Designing a minibinder against an archaeal NUDIX hydrolase

A lone histidine, set in a loop just after two lysines and a threonine, is the most distinctive residue of this site on an archaeal NUDIX hydrolase. Elsewhere the site offers prolines, a short strand and an acidic stretch running from a helix into a loop. The binder has 63 residues, with two helices joined by a loop.

Target sequence: MEKIVIVNEKDKIINSKERGTLSGPDIYRVSALWLENEKGEVLLGKRVKTKHKNPGLWGPAVEGTVDSNETYEENIKRETKEELGLENLEIKKLKKQRVTDPYNHFTQWFFAKMDDENFKIQKEEVERIKWFSKEELNSLVKEDSPELIKSLKDFIKNDFN

Starting binder: MTEAEIIEEWMASAQDYHDELAELIDNPEEYGFSPEEVRRLKEQYAAVGRYLIRLGARLAALQ

All structures and binding effects here are predicted by computation, not measured in a laboratory. Each step makes one edit to the binder and compares it with the reference, the best design so far. An edit is carried forward only if it scores above the reference.

1. What happens with W10→R, in the first helix? Result: predicted binding is far stronger, and this becomes the reference. Tryptophan packs against the target's S139, L140 and E143. Arginine still lies against L140 and E143, but adds a hydrogen bond to S139 and a salt bridge to E143, which probably suits this acidic patch better. The binder's Y51 also gains a hydrogen bond and packing with E143, and its F33 meets the target's H52.

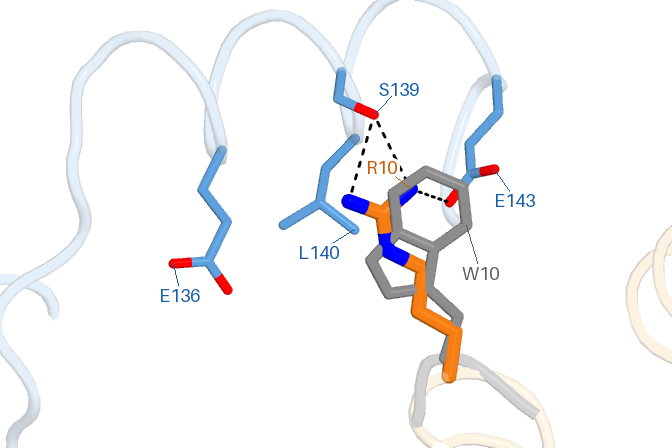
W10→R beside target E136, S139, L140 and E143, with the old side chain gray, the new one orange and target residues blue. Here and below, any dashes link polar atoms that lie close in one sampled model; some don't hold up in repeat predictions, and the text doesn't count them.

2. How does R54→F fare in the second helix? Result: it scores far below the reference. Arginine donates a hydrogen bond to the backbone of the target's E143, which phenylalanine's ring cannot do. The edited binder has no reliable placement, so the lost bond is only a plausible cause.

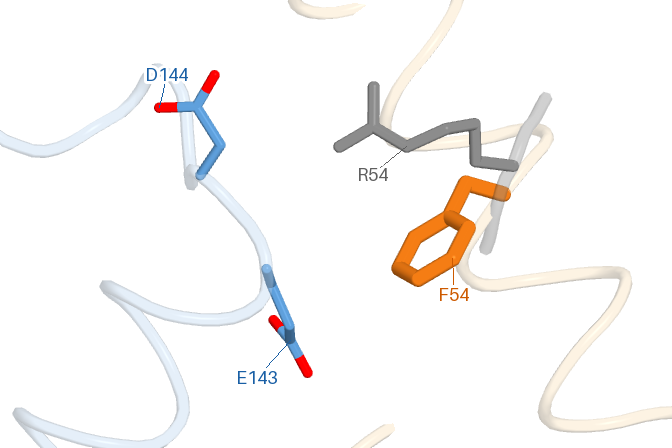
R54→F beside target E143 and D144.

3. What about E37→Q, early in the second helix? Result: predicted affinity falls. Like glutamate, glutamine hydrogen-bonds to the target's H52 and rests against it. It even adds a bond to that residue's backbone, while the binder's Y17 gains one to the backbone of target P55. However, the binder's Y31 and F33 lose their packing on target T50 and H52, respectively, which may outweigh the gains.

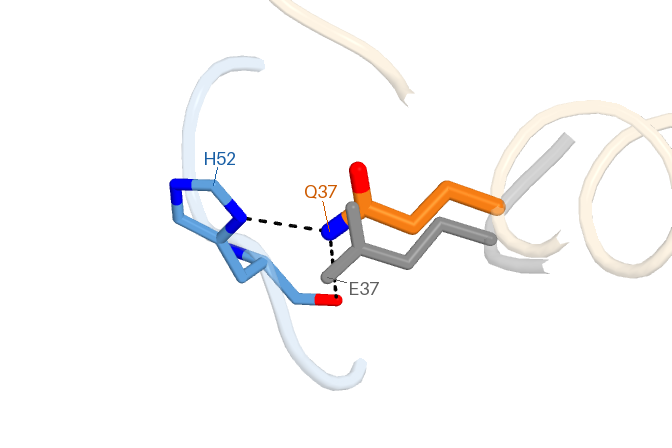
E37→Q beside target H52.

4. What does A14→I do in the first helix? Result: it is predicted to be damaging. Alanine's backbone hydrogen bond to the target's E147 gives way to side-chain packing. The binder's R10 gains a salt bridge to E147 but loses its bond to S139 and its packing on L140 and E143. The branched bulk seems to disturb its neighbor.

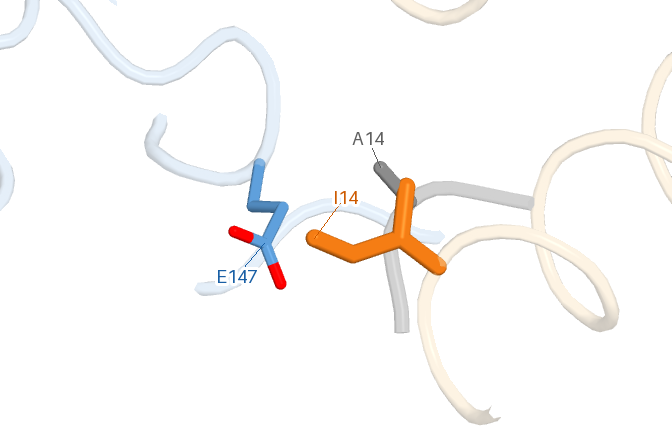
A14→I beside target E147.

5. And E20→M, further along that helix? Result: this is a better predicted binder and the new reference. Glutamate forms a salt bridge with the target's K46 but also sits near the like charge of E127. Methionine gives up the bridge and packs against target K49 and G56. Relief of repulsion and new nonpolar contact may both contribute.

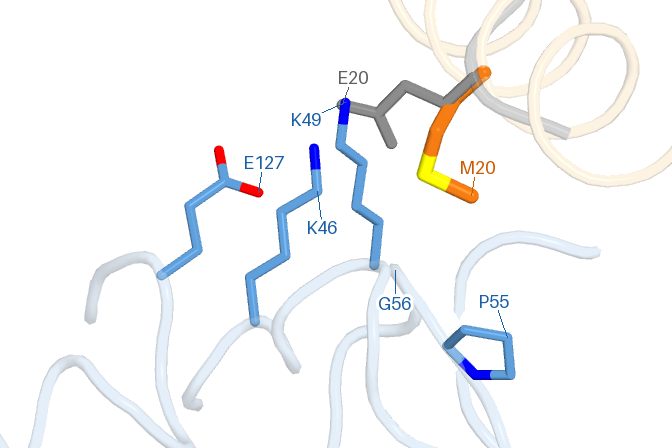
E20→M beside target K46, K49, P55, G56 and E127.

6. Does R40→K, in the second helix, make a difference? Result: predicted binding is about the same. Both long, positive side chains lie against the target's Y103. Lysine adds a hydrogen bond to the backbone of P102, with no evident benefit.

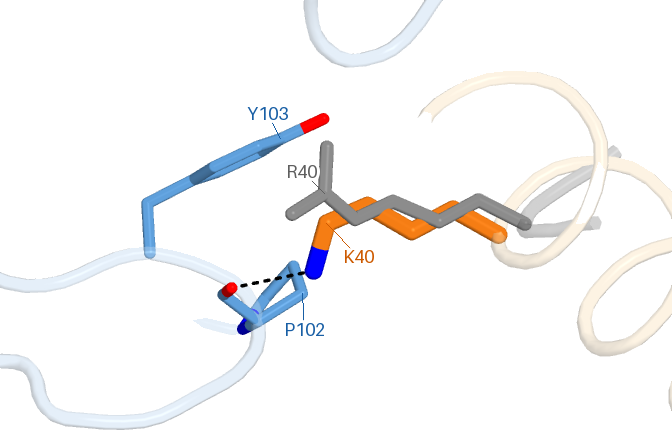
R40→K beside target P102 and Y103.

7. Where does V48→T leave the design? Result: predicted affinity rises, and the edit joins the reference. Threonine has nearly valine's shape, with a hydroxyl replacing a methyl, and both rest on the target's P146. The binder's R40 gains a hydrogen bond to the backbone of target P102, but a similar bond brought nothing in step 6. The contacts leave this gain unexplained.

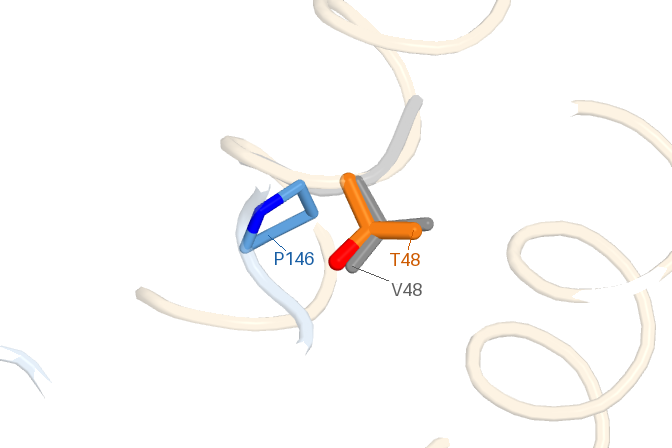
V48→T beside target P146.

8. What follows from R58→Y, near the binder's end? Result: it scores level with the reference. Arginine's salt bridge to the target's E143 disappears, and tyrosine finds no lasting contact. The bridge seems dispensable, perhaps because the binder's R10 already pairs with that glutamate.

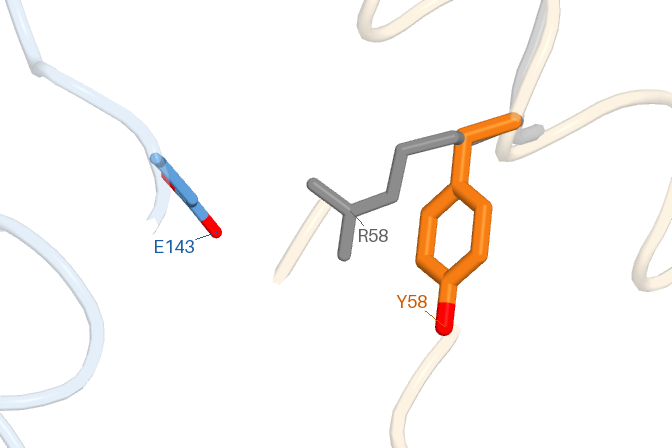
R58→Y beside target E143.

9. Back in the first helix, what comes of R10→L? Result: it is a far poorer predicted binder. Arginine's contacts with the target's S139, L140 and E143 all vanish, leucine makes no stable replacements, and the binder sits differently. Together with the original tryptophan, this suggests that hydrophobic character is no substitute for arginine's reach, charge and hydrogen bonding.

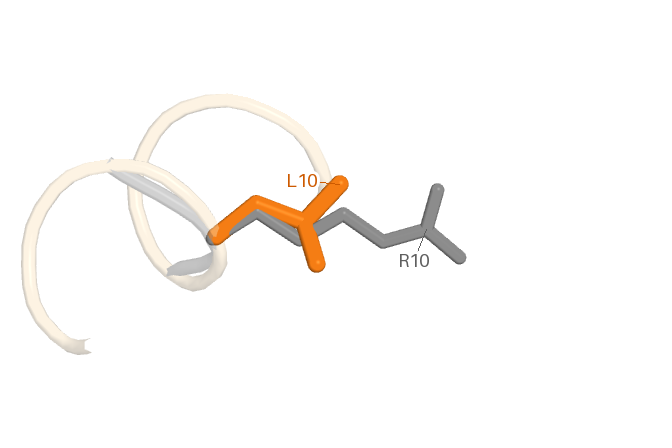
R10→L, with the old binder laid onto the new pose and no target residue near enough to draw.

10. Does D16→E, also in the first helix, matter? Result: predicted affinity is essentially unchanged. The edit keeps the charge and adds one carbon, and neither side chain consistently reaches the target.

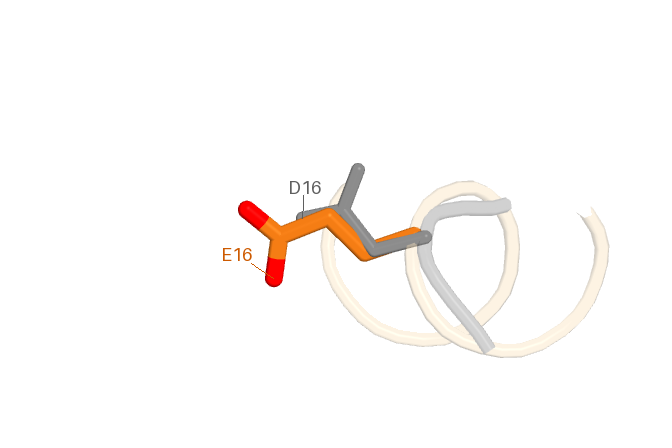
D16→E, with no target residue near enough to draw.

11. What of R50→Q in the second helix? Result: it is predicted to be tolerated, with no gain. Neither residue holds a contact with the target, so this positive charge appears to contribute little.

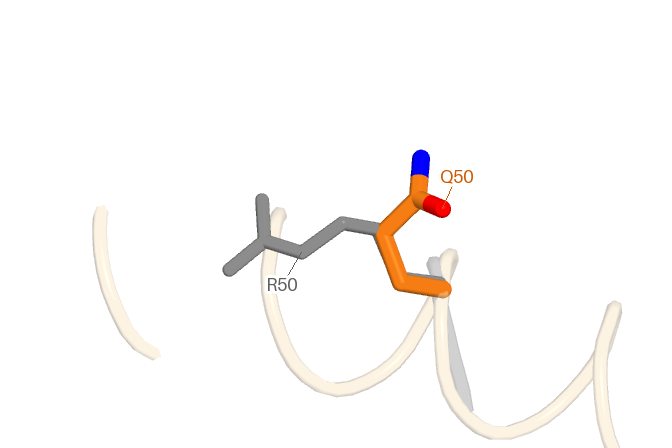
R50→Q, with no target residue near enough to draw.

12. How does the binder's loop take G32→A? Result: the design scores about even with the reference. Glycine only grazes the target's H52, whereas alanine bonds to it through its own backbone. The binder's R40 loses its bond to target P102, so the changes may cancel or both be minor.

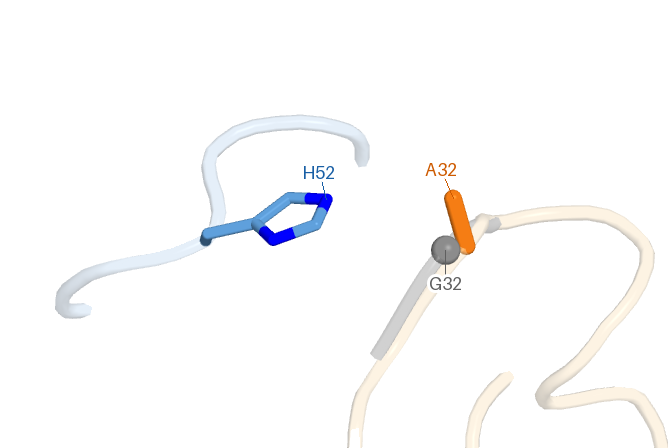
G32→A beside target H52.

13. What is the effect of Y17→F, midway along the first helix? Result: predicted binding holds steady. Without the hydroxyl, the ring still covers the target's G56, L57 and E147, though it no longer packs on P146. The ring probably does the useful work.

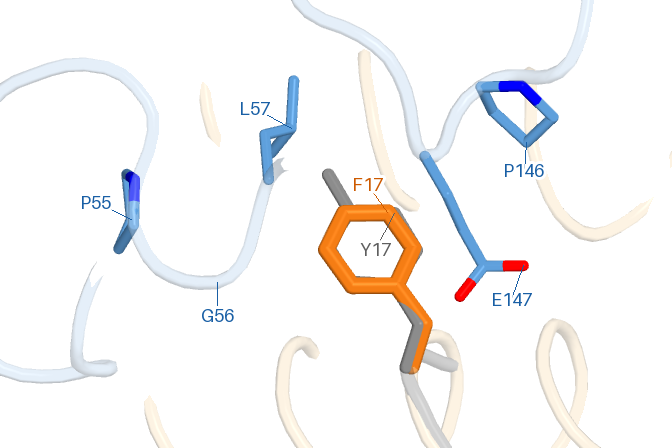
Y17→F beside target P55, G56, L57, P146 and E147.

14. How does E37→S compare? Result: it is neither a better nor a poorer predicted binder. Short serine gives up glutamate's hydrogen bond and packing, hardly reaching the target's H52. The binder's Y31 loses its backbone bond to H52, while its F33 gains packing on target P55. Since serine is neutral too, lost charge alone is unlikely to explain step 3.

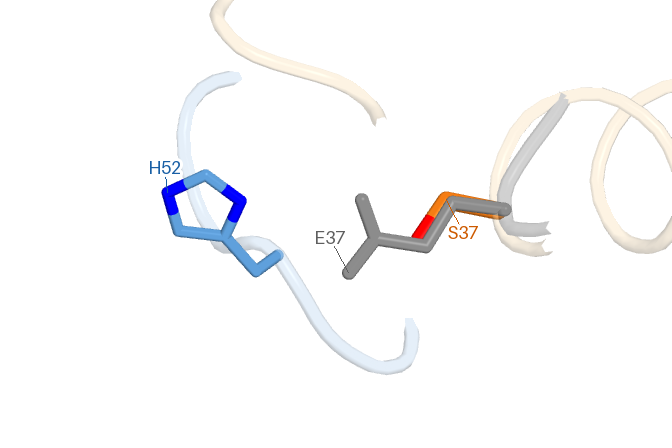
E37→S beside target H52.

15. What does Q44→L bring to the middle of the second helix? Result: predicted binding is weaker. Glutamine hydrogen-bonds to the backbone of the target's P146, while leucine only brushes that residue. The binder's Y17 gains a bond to the backbone of target P55, apparently too little to replace the amide's contribution.

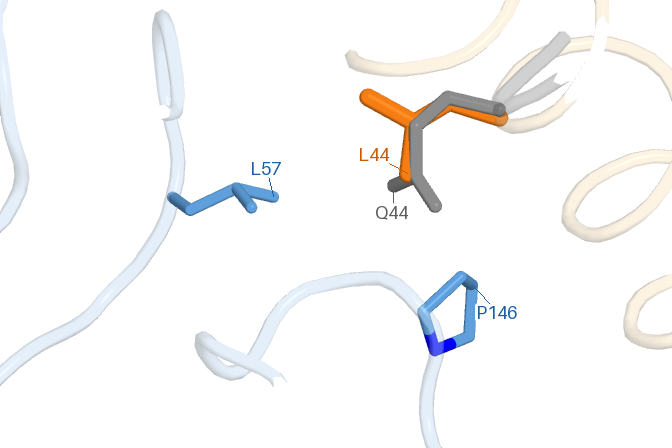
Q44→L beside target L57 and P146.

16. What happens with R40→W? Result: predicted affinity stays about where it was. Arginine's bond to the target's P102 and packing on Y103 are exchanged for broad ring contact with N54, P55, L57 and P102. On target P55, the binder's F33 gains packing and its L41 loses it. Quite different chemistries seem to serve equally here.

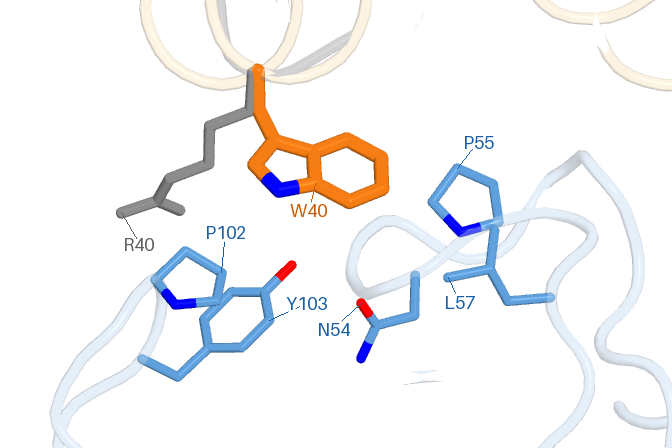
R40→W beside target N54, P55, L57, P102 and Y103.

17. Next door, how does L41→M do? Result: it scores much like the reference. Leucine packs on the target's P55, which flexible methionine scarcely meets. The binder's F33 picks up target T50, while its Y31 and R40 lose their bonds to H52 and P102. None of these contacts appears decisive.

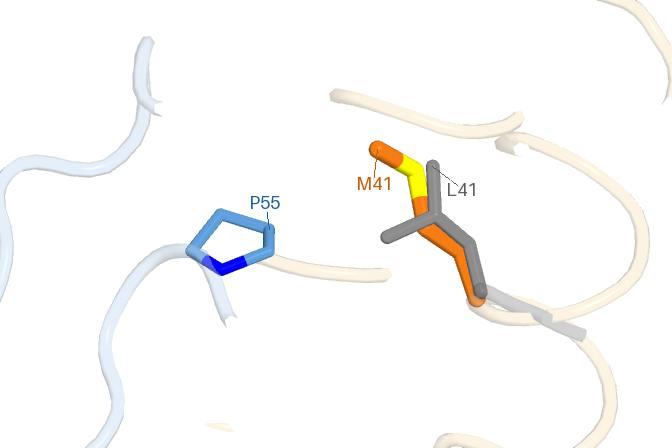
L41→M beside target P55.

18. What about E23→Y, late in the first helix? Result: predicted binding shows no real change. Glutamate's salt bridge to the target's K49 goes, tyrosine settles on no partner, and the binder's Y17 comes off target G56. The bridge may be worth little because water competes for such charges.

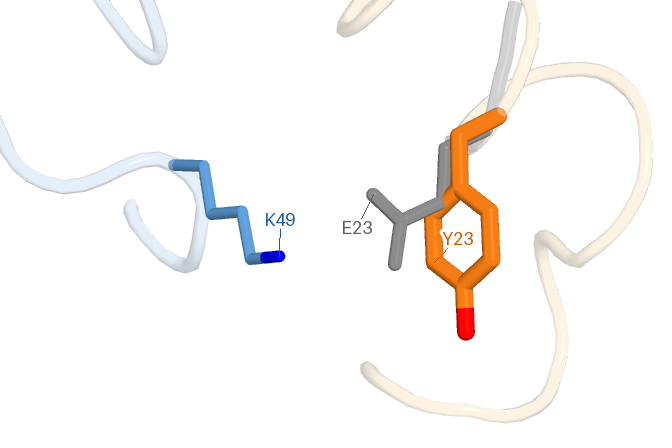
E23→Y beside target K49.

19. And G32→Q in the loop? Result: it is predicted to be tolerated without improving the design. Glutamine, like glycine, only skims the target's H52. The binder's Y31 gains a hydrogen bond to target K49, and its R40 loses the one to P102. As with alanine, an added side chain seems easily accommodated.

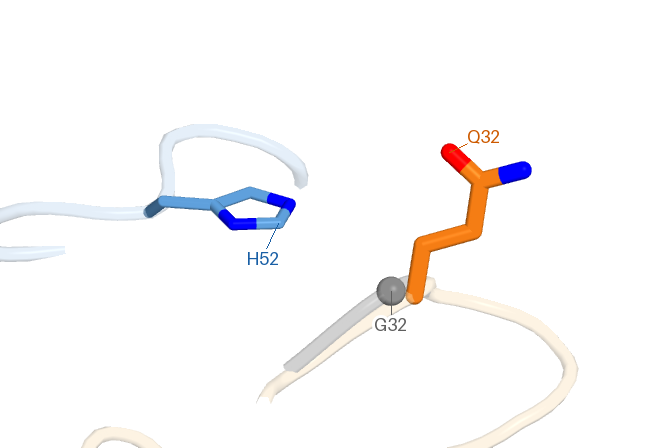
G32→Q beside target H52.

The best design overall is the reference from step 7, carrying W10→R, E20→M and V48→T. It scores far above the start, and its interface is predicted with confidence.

Final binder: MTEAEIIEERMASAQDYHDMLAELIDNPEEYGFSPEEVRRLKEQYAATGRYLIRLGARLAALQ

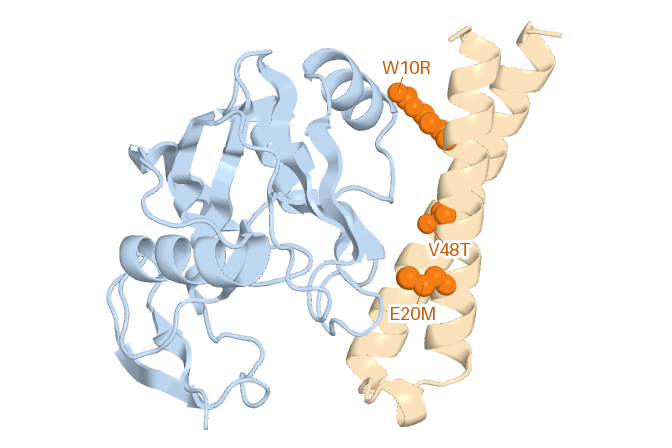
The final complex, with the target pale blue, the binder pale orange and the side chains that differ from the start as orange spheres.

What does this target want from a binder? The predictions favor hydrogen-bond donors along its stretch from S139 to E147. Arginine at binder position 10 engages target S139 and E143, while the binder's R54 and Q44 reach the backbone of E143 and P146. Small alanine is preferred to isoleucine at 14, and threonine to valine at 48. The binder's S13 and Y51 also contact this stretch, but are untested.

Toward the target's K49, G56 and L57, the predictions favor nonpolar packing, with methionine at binder position 20 and an aromatic ring at 17. Binder positions 16, 23, 32, 40, 41, 50 and 58 accept the substitutions tried, and 37 takes glutamate or serine. The choices predicted to do worse, and so to avoid, are hydrophobic replacements at 10, 44 and 54, bulk at 14, an acid at 20 near the target's E127, and glutamine at 37.